# Reshaping an antibody against a Deinococcus TUDOR domain

The surface this antibody covers is built mostly from beta strands and the short loops joining them. It mixes glycines, which leave the backbone accessible, with aromatic rings and side chains of both charges. It belongs to the hypervirulence associated protein TUDOR domain-containing protein from Deinococcus, and the sequence here may be a single domain of it.

Target sequence: MALKVGDHVKWKSHGGEARGRVVQVAHTDGEVGGFHYRASRDDPRSIVELQDGKHAAHTGEALTKVE

Starting antibody Fv, with heavy-chain and light-chain variable domains: VH: EVQLQQSGAELVRPGASVKLSCKASGYTDTGFIFHWVKQTPVHGLEWIGAIFPASSRPVYNQKFKGKATLTADISSTTAYMELRSLTSEDSAVYFCISVKVTSITQYWGQGTTLTVSS VL: DIVMTQSPSSLAVSAGEKVTLSCKSSQSLLDDEDGDNQLAWYQQKPGLSPTLLIYWASTRFSGVPDRFTGSGSGTDFTLTITSVQAEDLAVYYCKQSIDDPTFGGGTKLEIK

A model of the two together, with the target as the first chain:
Amino acid sequence: MALKVGDHVKWKSHGGEARGRVVQVAHTDGEVGGFHYRASRDDPRSIVELQDGKHAAHTGEALTKVE
Amino acid sequence: EVQLQQSGAELVRPGASVKLSCKASGYTDTGFIFHWVKQTPVHGLEWIGAIFPASSRPVYNQKFKGKATLTADISSTTAYMELRSLTSEDSAVYFCISVKVTSITQYWGQGTTLTVSS
Amino acid sequence: DIVMTQSPSSLAVSAGEKVTLSCKSSQSLLDDEDGDNQLAWYQQKPGLSPTLLIYWASTRFSGVPDRFTGSGSGTDFTLTITSVQAEDLAVYYCKQSIDDPTFGGGTKLEIK
Repeated sequence: MALKVGDHVKWKSHGGEARGRVVQVAHTDGEVGGFHYRASRDDPRSIVELQDGKHAAHTGEALTKVE
Repeated sequence: EVQLQQSGAELVRPGASVKLSCKASGYTDTGFIFHWVKQTPVHGLEWIGAIFPASSRPVYNQKFKGKATLTADISSTTAYMELRSLTSEDSAVYFCISVKVTSITQYWGQGTTLTVSS
Repeated sequence: DIVMTQSPSSLAVSAGEKVTLSCKSSQSLLDDEDGDNQLAWYQQKPGLSPTLLIYWASTRFSGVPDRFTGSGSGTDFTLTITSVQAEDLAVYYCKQSIDDPTFGGGTKLEIK
């Protein structure tokens, strides 16, 4: 399932369900918020911004589109 | 090539505020984050916080909440850090770092020396 | 905060010698989603800004010489410099980024 910039998403975190908005989709390895993530054209990462302004990188498998 | 230019050294009195700047050049889109780091001999490197200019949403190390305020101007690709209620403990070299969210490469500014003296 | 402990705090070696620098974290740095350790090594030469050497505990950043080797997993990490050269005079920092970044206290390497 392809996610795109602007999508609202949710995922499981240690404290329960987290939510955010996709701000970029990465197709190469990268860094967000100091965290180094793997990505490729076949296995992209969605860069999400949480409500508190923090950023995270997740696979499409880890994310569920909402709305 | 991305380059970061930080504002010049500051000599300020205790109790004052100062606003440091970090201008990035060479970015072709808005998918980058600025970080700020404090360096002192006693504490080494300490992460202060980060800001995503496209959303203007800062995040802070809890230790620096109330001390630092991060802002950014996306049109000029410039990050700012205001330090308030300065004391001698705020004397340090402050680095800005920018990282494109889709890249490993980090760009570090040359640092700004802040001296707080009475 | 995740505490990063580096040792030794300083050392001096002769050019051509091998050095091993330790970095230990108070919590595991292994990311469950990708299986990578969120541990980086930085080099700061006198008067300059830090530069990235190693990320994912053992992956050299582009342009970093082969004599720099990172290893370790979980909470125990090592930076090894084989055949130390004069230009390796620096402070070496480890940094975790599994959560809000924190740095180790640094190891100062001198060439005698």

Residues are numbered sequentially along each chain, not by an antibody scheme. All structures and outcomes here are computed rather than measured, so real binding may differ. Each round makes replacements in the template, meaning the best design so far.

## Round 1: heavy-chain Val59 to Leu

Heavy-chain Val59, in CDR-H2, rests against target Gly53 and Lys54. Introduced into the binder, leucine gives a predicted affinity that is about the same, and the template stands.

Leu59 keeps only the Lys54 contact. Elsewhere, heavy-chain Arg57 reaches target Gln51 and light-chain Asp99 forms a salt bridge with target Lys54, so gains and losses may cancel.

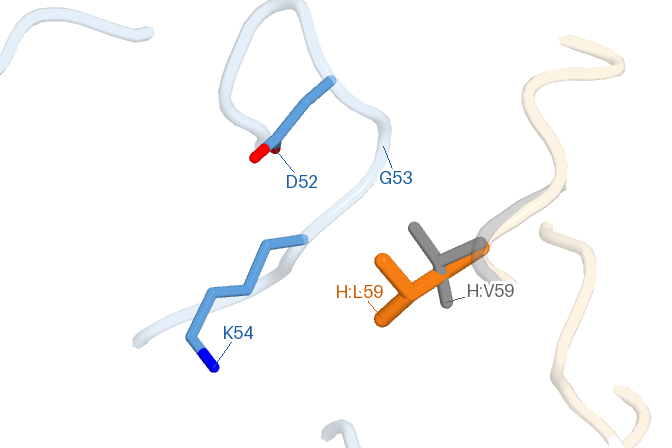
Heavy-chain Val59 to Leu, with the old side chain gray, the new one orange, and target Asp52, Gly53 and Lys54 blue. Throughout, dashed lines are the polar contacts of just the one model drawn; a bond that most other predictions lack is treated as absent in the text.

## Round 2: light-chain Gln38 to Met

Light-chain Gln38, in CDR-L1, lies against target Phe35 and His36 and hydrogen-bonds to the His36 backbone. The mutation to methionine severely compromises predicted affinity and is discarded.

The antibody can no longer be placed reliably. Methionine is similar in size to glutamine but lacks its amide, making the backbone hydrogen bond a plausible loss.

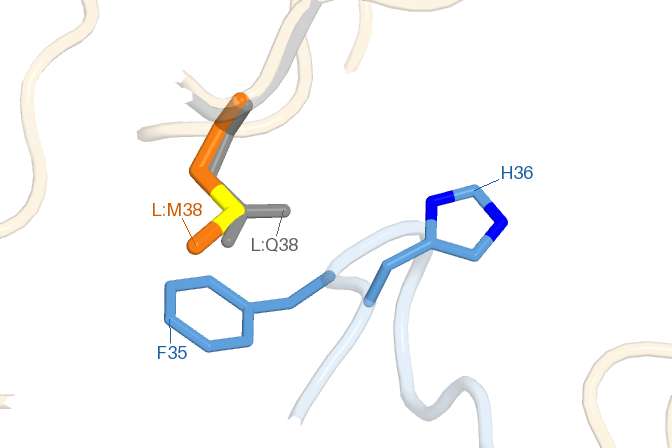
Light-chain Gln38 to Met, beside target Phe35 and His36.

## Round 3: heavy-chain Ser55 to Gln, light-chain Glu33 to Asp

Heavy-chain Ser55, in CDR-H2, hydrogen-bonds to target Glu49, while light-chain Glu33, in CDR-L1, bonds to target His58 and the Thr59 backbone. Together, the replacements appear detrimental to predicted binding, and neither is kept.

No trustworthy arrangement of the complex emerges. Lengthening one side chain or shortening the other could misalign a hydrogen bond, but their effects cannot be separated.

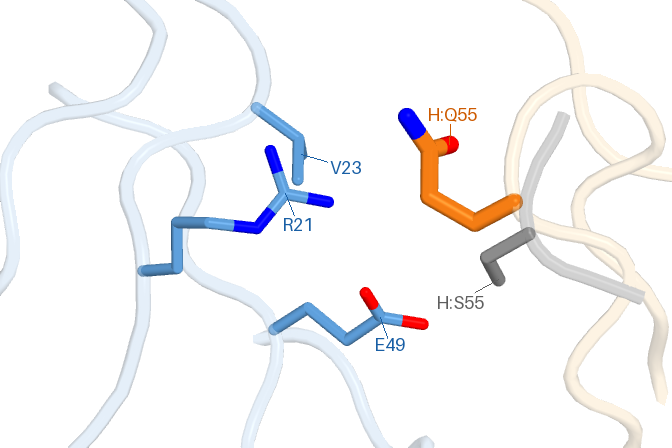
Heavy-chain Ser55 to Gln, near target Arg21, Val23 and Glu49.

## Round 4: heavy-chain Val101 to Ala

Heavy-chain Val101, in CDR-H3, contacts target Gln24 and Val32, and its backbone hydrogen-bonds to target Tyr37. The change to alanine seems to do little to predicted binding, so valine stays.

Alanine gives up the packing, and some other heavy-chain contacts fade. The backbone bond survives, which suggests it may matter more than the side chain.

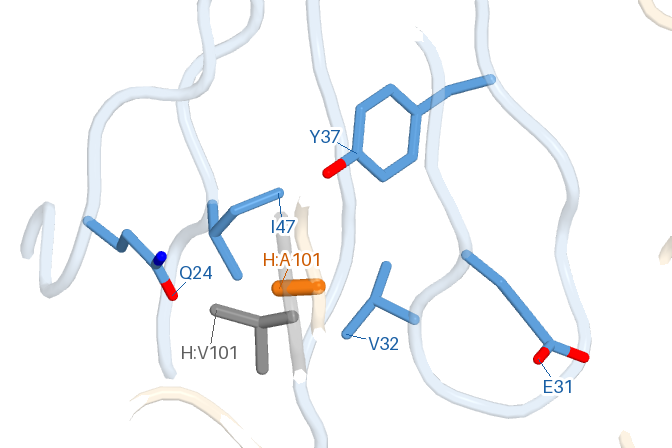
Heavy-chain Val101 to Ala, among target Gln24, Val32 and Tyr37.

## Round 5: heavy-chain Pro58 to Ala

Heavy-chain Pro58, in CDR-H2, only grazes target Asp52. With alanine introduced, computed affinity is conserved, and the template is unchanged.

Alanine is equally peripheral. Contacts shift elsewhere, with heavy-chain Ile33 trading target His55 for Val32, for example, but to no apparent net effect.

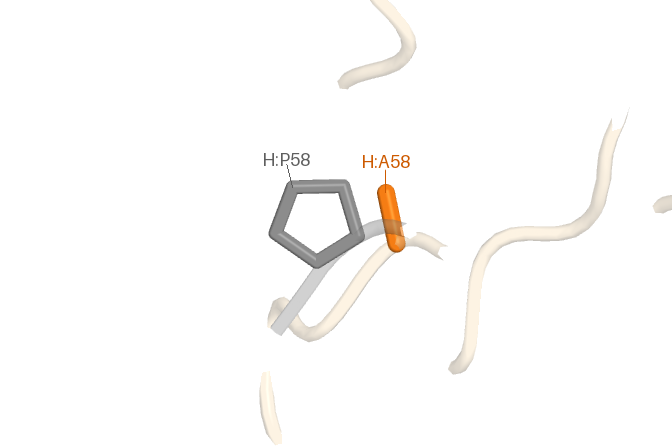
Heavy-chain Pro58 to Ala, with no target residue near enough to draw.

## Round 6: heavy-chain Val59 to Asn

This replacement puts a polar amide where heavy-chain Val59 meets target Gly53 and Lys54. The mutation boosts predicted affinity, and Asn59 enters the template.

Asparagine touches the same residues. Farther away, light-chain Glu33 gains a salt bridge with target Arg45 and light-chain Asp34 meets target Arg38, while heavy-chain Arg57 and light-chain Lys95 lose contacts. An amide may suit these polar surroundings better than valine or leucine, though the contacts give no clear explanation.

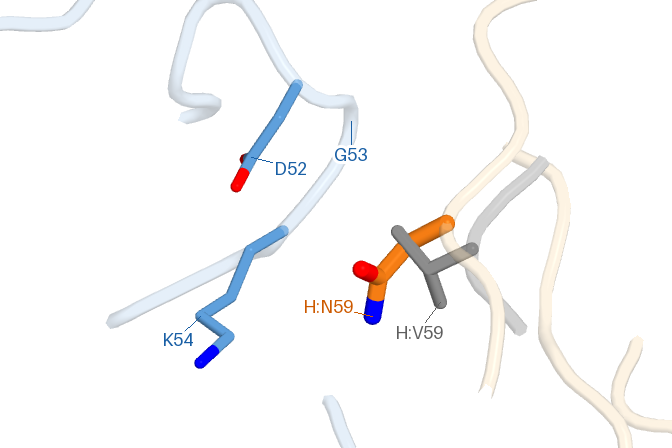
Heavy-chain Val59 to Asn, beside target Asp52, Gly53 and Lys54.

## Round 7: heavy-chain Arg57 to Lys and Asn59 to Val

In CDR-H2, Arg57 leans on target Glu49, and Asn59 on target Gly53 and Lys54. The paired replacement appears detrimental to modelled binding and is dropped.

Lys57 forms a salt bridge with target Glu49 and touches Gly53, but the light-chain contacts gained in round 6 vanish. Restoring valine could account for the decline, leaving lysine's own effect unknown.

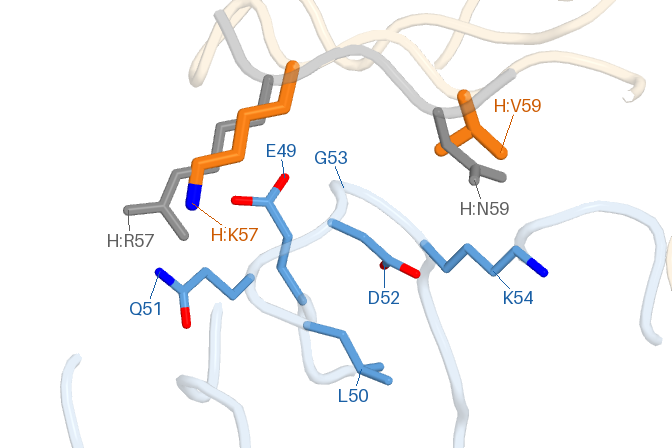
Heavy-chain Arg57 to Lys and Asn59 to Val, along target Glu49 through Lys54.

## Round 8: light-chain Gln38 to Leu

Leucine places a branched hydrocarbon where light-chain Gln38 meets target Phe35 and bonds to the His36 backbone. The change seems to hurt predicted binding badly, so glutamine remains.

As with methionine, the antibody's position becomes uncertain. Both results suggest that hydrophobic bulk cannot substitute for the amide's hydrogen bond.

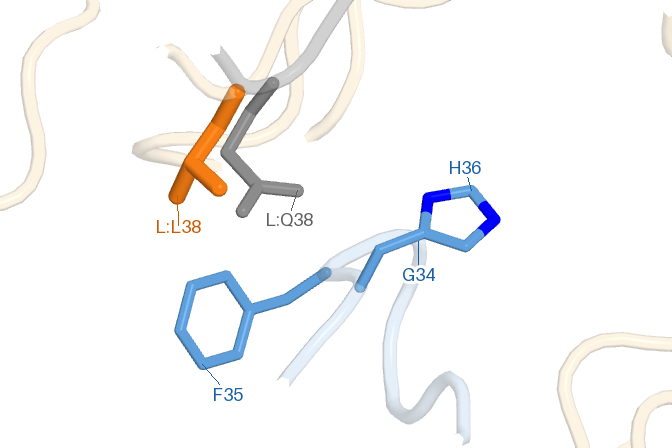
Light-chain Gln38 to Leu, near target Gly34, Phe35 and His36.

## Round 9: heavy-chain Ile104 to Leu, light-chain Asp36 to Ile

Heavy-chain Ile104, in CDR-H3, covers target Asp29, Gly30 and His36. Light-chain Asp36, in CDR-L1, forms a salt bridge with target Arg38. Introduced together, the replacements give a lower predicted affinity, and the template stands.

Leu104 keeps the same partners. Ile36 still touches target Arg38 but cannot pair with its charge. That is a likely cost, although neither replacement is tested alone.

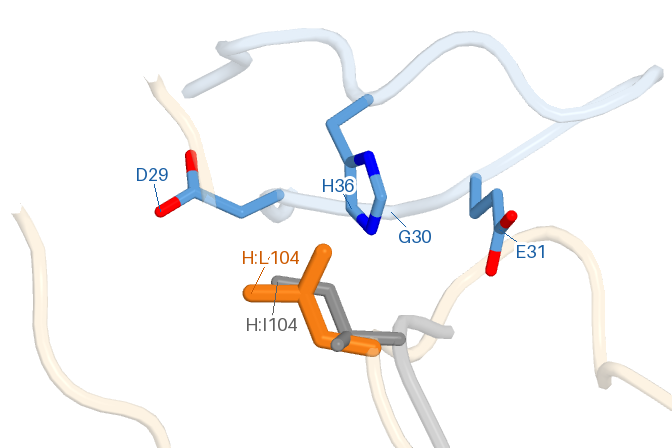
Heavy-chain Ile104 to Leu, among target Asp29, Gly30, Glu31 and His36.

## Round 10: light-chain Trp56 to Phe

Light-chain Trp56, in CDR-L2, spans target Asp29, His36, Tyr37 and Arg38 and hydrogen-bonds to the His36 backbone. The mutation to phenylalanine compromises computed affinity and is not kept.

Phenylalanine loses both the Asp29 contact and the hydrogen bond. Tryptophan probably fits because its ring system is broader and carries an NH donor.

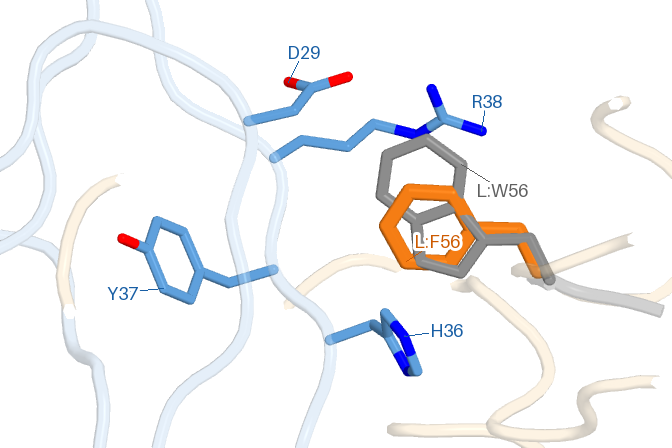
Light-chain Trp56 to Phe, against target Asp29, His36, Tyr37 and Arg38.

## Round 11: light-chain Pro101 to Ile

Light-chain Pro101, in CDR-L3, makes only glancing contact with target Gly33. Isoleucine here appears beneficial to predicted binding and joins the template.

Ile101 settles against target Gly34, although light-chain Glu33 and Asp34 lose some contacts. Because glycine has no side chain, a branched hydrocarbon can lie close to its backbone, which may explain the gain.

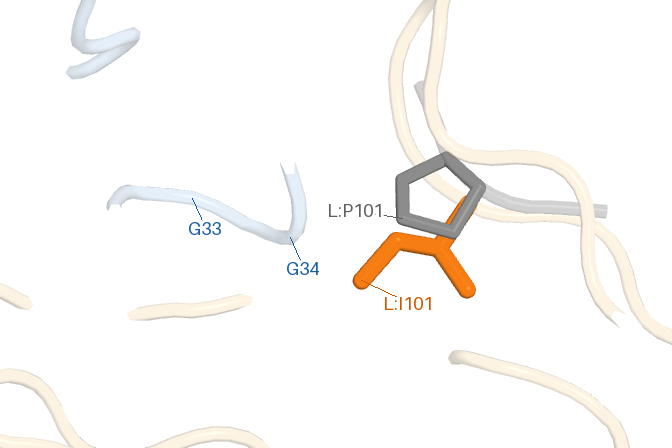
Light-chain Pro101 to Ile, beside target Gly33 and Gly34.

## Round 12: heavy-chain Gly31 to Asn and Lys100 to His

Gly31, in CDR-H1, brushes target Gln24, and Lys100, in CDR-H3, scarcely reaches target Glu31. The combined change seems to help predicted binding, and both replacements pass into the template.

Both new residues remain marginal, Asn31 near target Val23 and Gln24 and His100 near target Glu31, while heavy-chain Arg57 stops packing against target Glu49. These contacts do not explain the gain, and neither replacement can take sole credit.

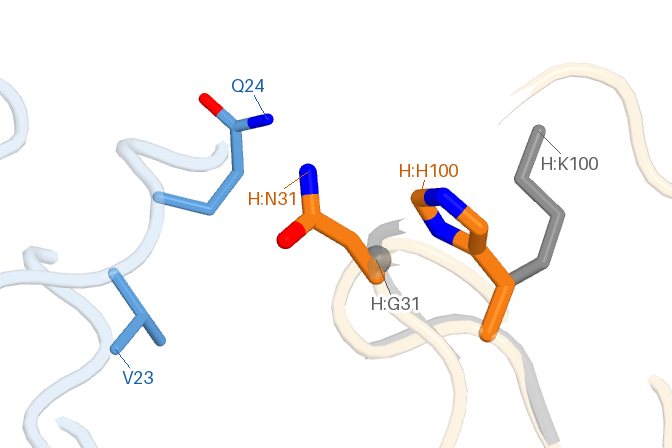
Heavy-chain Gly31 to Asn and Lys100 to His, with target Val23 and Gln24.

## Round 13: heavy-chain Ser55 to Asn, light-chain Asp34 to Asn

Heavy-chain Ser55 hydrogen-bonds to target Glu49, and light-chain Asp34, in CDR-L1, forms a salt bridge with target Arg45. With both asparagines introduced, expected affinity is greatly compromised, and neither is retained.

Asn55 still bonds to target Glu49, while Asn34 holds target Arg45 through a hydrogen bond alone. Lost charge attraction is a plausible cause, but Ser55 is also enlarged in round 3, so crowding there remains possible.

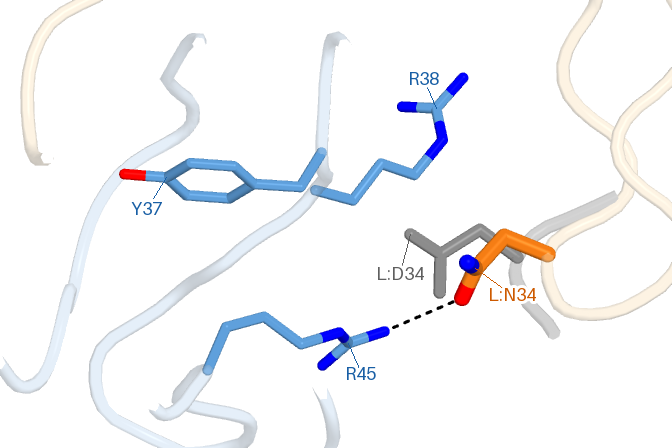
Light-chain Asp34 to Asn, near target Tyr37, Arg38 and Arg45.

## Round 14: heavy-chain Asn59 to Val and Ile104 to Thr

In the current template, heavy-chain Asn59 only skims target Asp52, Gly53 and Lys54, and heavy-chain Ile104 rests on target His36. The double mutation leaves predicted affinity about level, so the template stays.

Val59 lies against target Gly53 and Lys54, and Thr104 against target Asp29 and Gly30. Threonine may offset the loss of asparagine, or asparagine may now matter less.

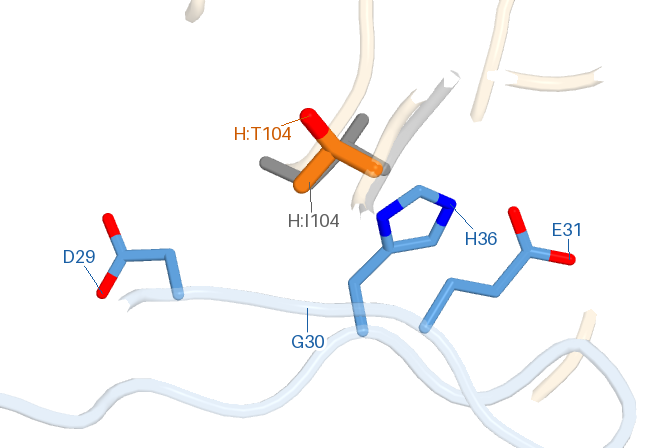
Heavy-chain Ile104 to Thr, among target Asp29, Gly30, Glu31 and His36.

## Round 15: light-chain Ser97 to His

Light-chain Ser97, in CDR-L3, sits against target Gly34 and hydrogen-bonds to its backbone. Histidine appears strongly detrimental to modelled binding and is rejected.

The ring touches target Gly34 and His36, but the hydrogen bond is gone. A small hydroxyl probably approaches this backbone in a way a bulky ring cannot.

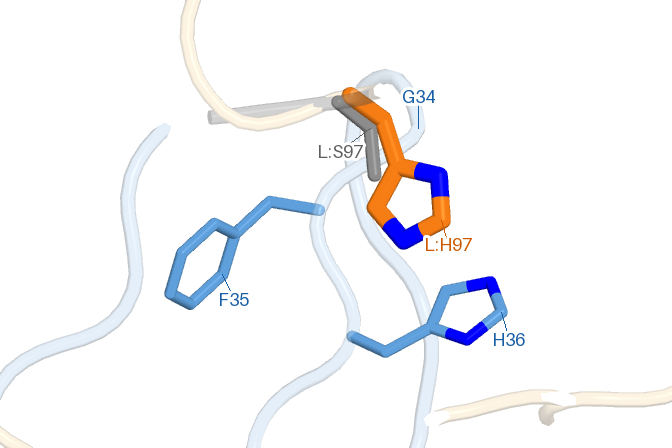
Light-chain Ser97 to His, beside target Gly34, Phe35 and His36.

## Round 16: light-chain Asp100 to Gly

Light-chain Asp100, in CDR-L3, makes a salt bridge with target Lys54. The change to glycine seems to do almost nothing to predicted affinity, and aspartate stays.

Glycine has no persistent target contact, so the bridge looks dispensable. Charge pairs can contribute little when water solvates the separated partners nearly as well.

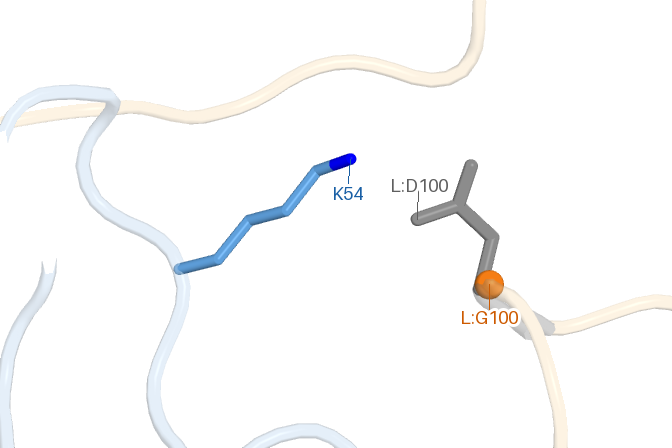
Light-chain Asp100 to Gly, with target Lys54.

## Round 17: heavy-chain Thr102 to Val, light-chain Tyr55 to Phe

Heavy-chain Thr102, in CDR-H3, contacts target Gln24 and Ala26, while light-chain Tyr55, in the framework, meets target His36. Introduced into the binder, the pair gives a reduced computed affinity and is set aside.

Both new residues keep the same partners, so the contacts leave the decline unexplained. Each replacement removes a hydroxyl, and either loss could matter.

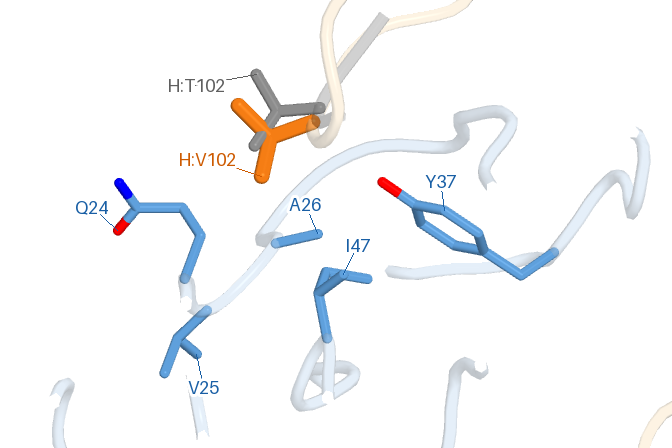
Heavy-chain Thr102 to Val, near target Gln24, Ala26 and Tyr37.

## Round 18: light-chain Tyr55 to Gln

Glutamine puts a flexible amide where the ring of light-chain Tyr55 meets target His36. The mutation sharply compromises predicted affinity, and tyrosine is retained.

The complex has no dependable modelled geometry. The ring may provide a platform for target His36 or support neighbouring light-chain Trp56.

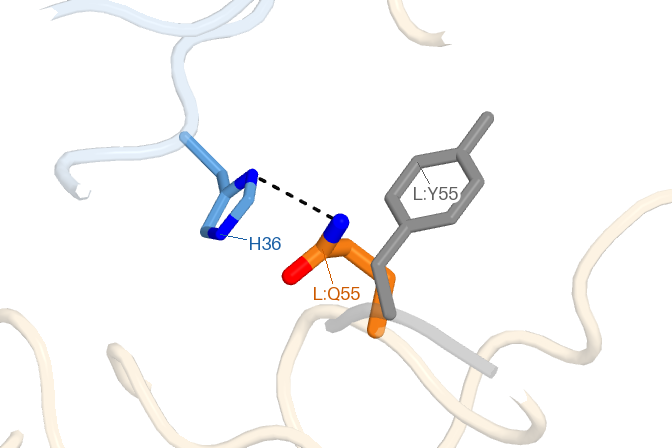
Light-chain Tyr55 to Gln, beside target His36.

## The resulting design

The best design is the template from round 12. It carries heavy-chain Gly31 to Asn, Val59 to Asn and Lys100 to His, plus light-chain Pro101 to Ile. Its predicted binding is far better than the starting antibody's, and its interface is modelled with confidence.

Final sequence: VH: EVQLQQSGAELVRPGASVKLSCKASGYTDTNFIFHWVKQTPVHGLEWIGAIFPASSRPNYNQKFKGKATLTADISSTTAYMELRSLTSEDSAVYFCISVHVTSITQYWGQGTTLTVSS VL: DIVMTQSPSSLAVSAGEKVTLSCKSSQSLLDDEDGDNQLAWYQQKPGLSPTLLIYWASTRFSGVPDRFTGSGSGTDFTLTITSVQAEDLAVYYCKQSIDDITFGGGTKLEIK

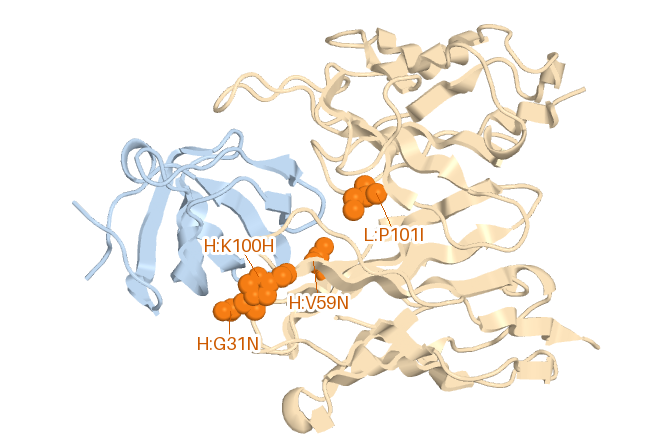
The whole final complex, with the target pale blue, the binder pale orange, and side chains that differ from the start as orange spheres.

## What this target wants from a binder

The predictions favor a light chain fitted closely to target Gly34 through Arg38. That means an amide at light-chain position 38, a small hydroxyl at 97 and tryptophan at 56, all hydrogen-bonding to target backbone. They also favor tyrosine at light-chain 55 against target His36, and isoleucine at light-chain 101 against target Gly34. Light-chain Asp34 and Asp36 seem worth keeping opposite target Arg45 and Arg38, though that evidence comes from paired replacements.

On the heavy chain, the predictions favor Asn31 with His100 and, depending on context, Asn59. Keeping Ser55 and Thr102 is prudent, although neither is tested alone. Heavy-chain Pro58 and Val101 and light-chain Asp100 each tolerate a smaller residue.

The replacements to avoid, by these predictions, are hydrophobic residues at light-chain 38, a bulky ring at light-chain 97, a smaller ring at light-chain 56, loss of the ring at light-chain 55, and probably removal of the charges facing the target's arginines.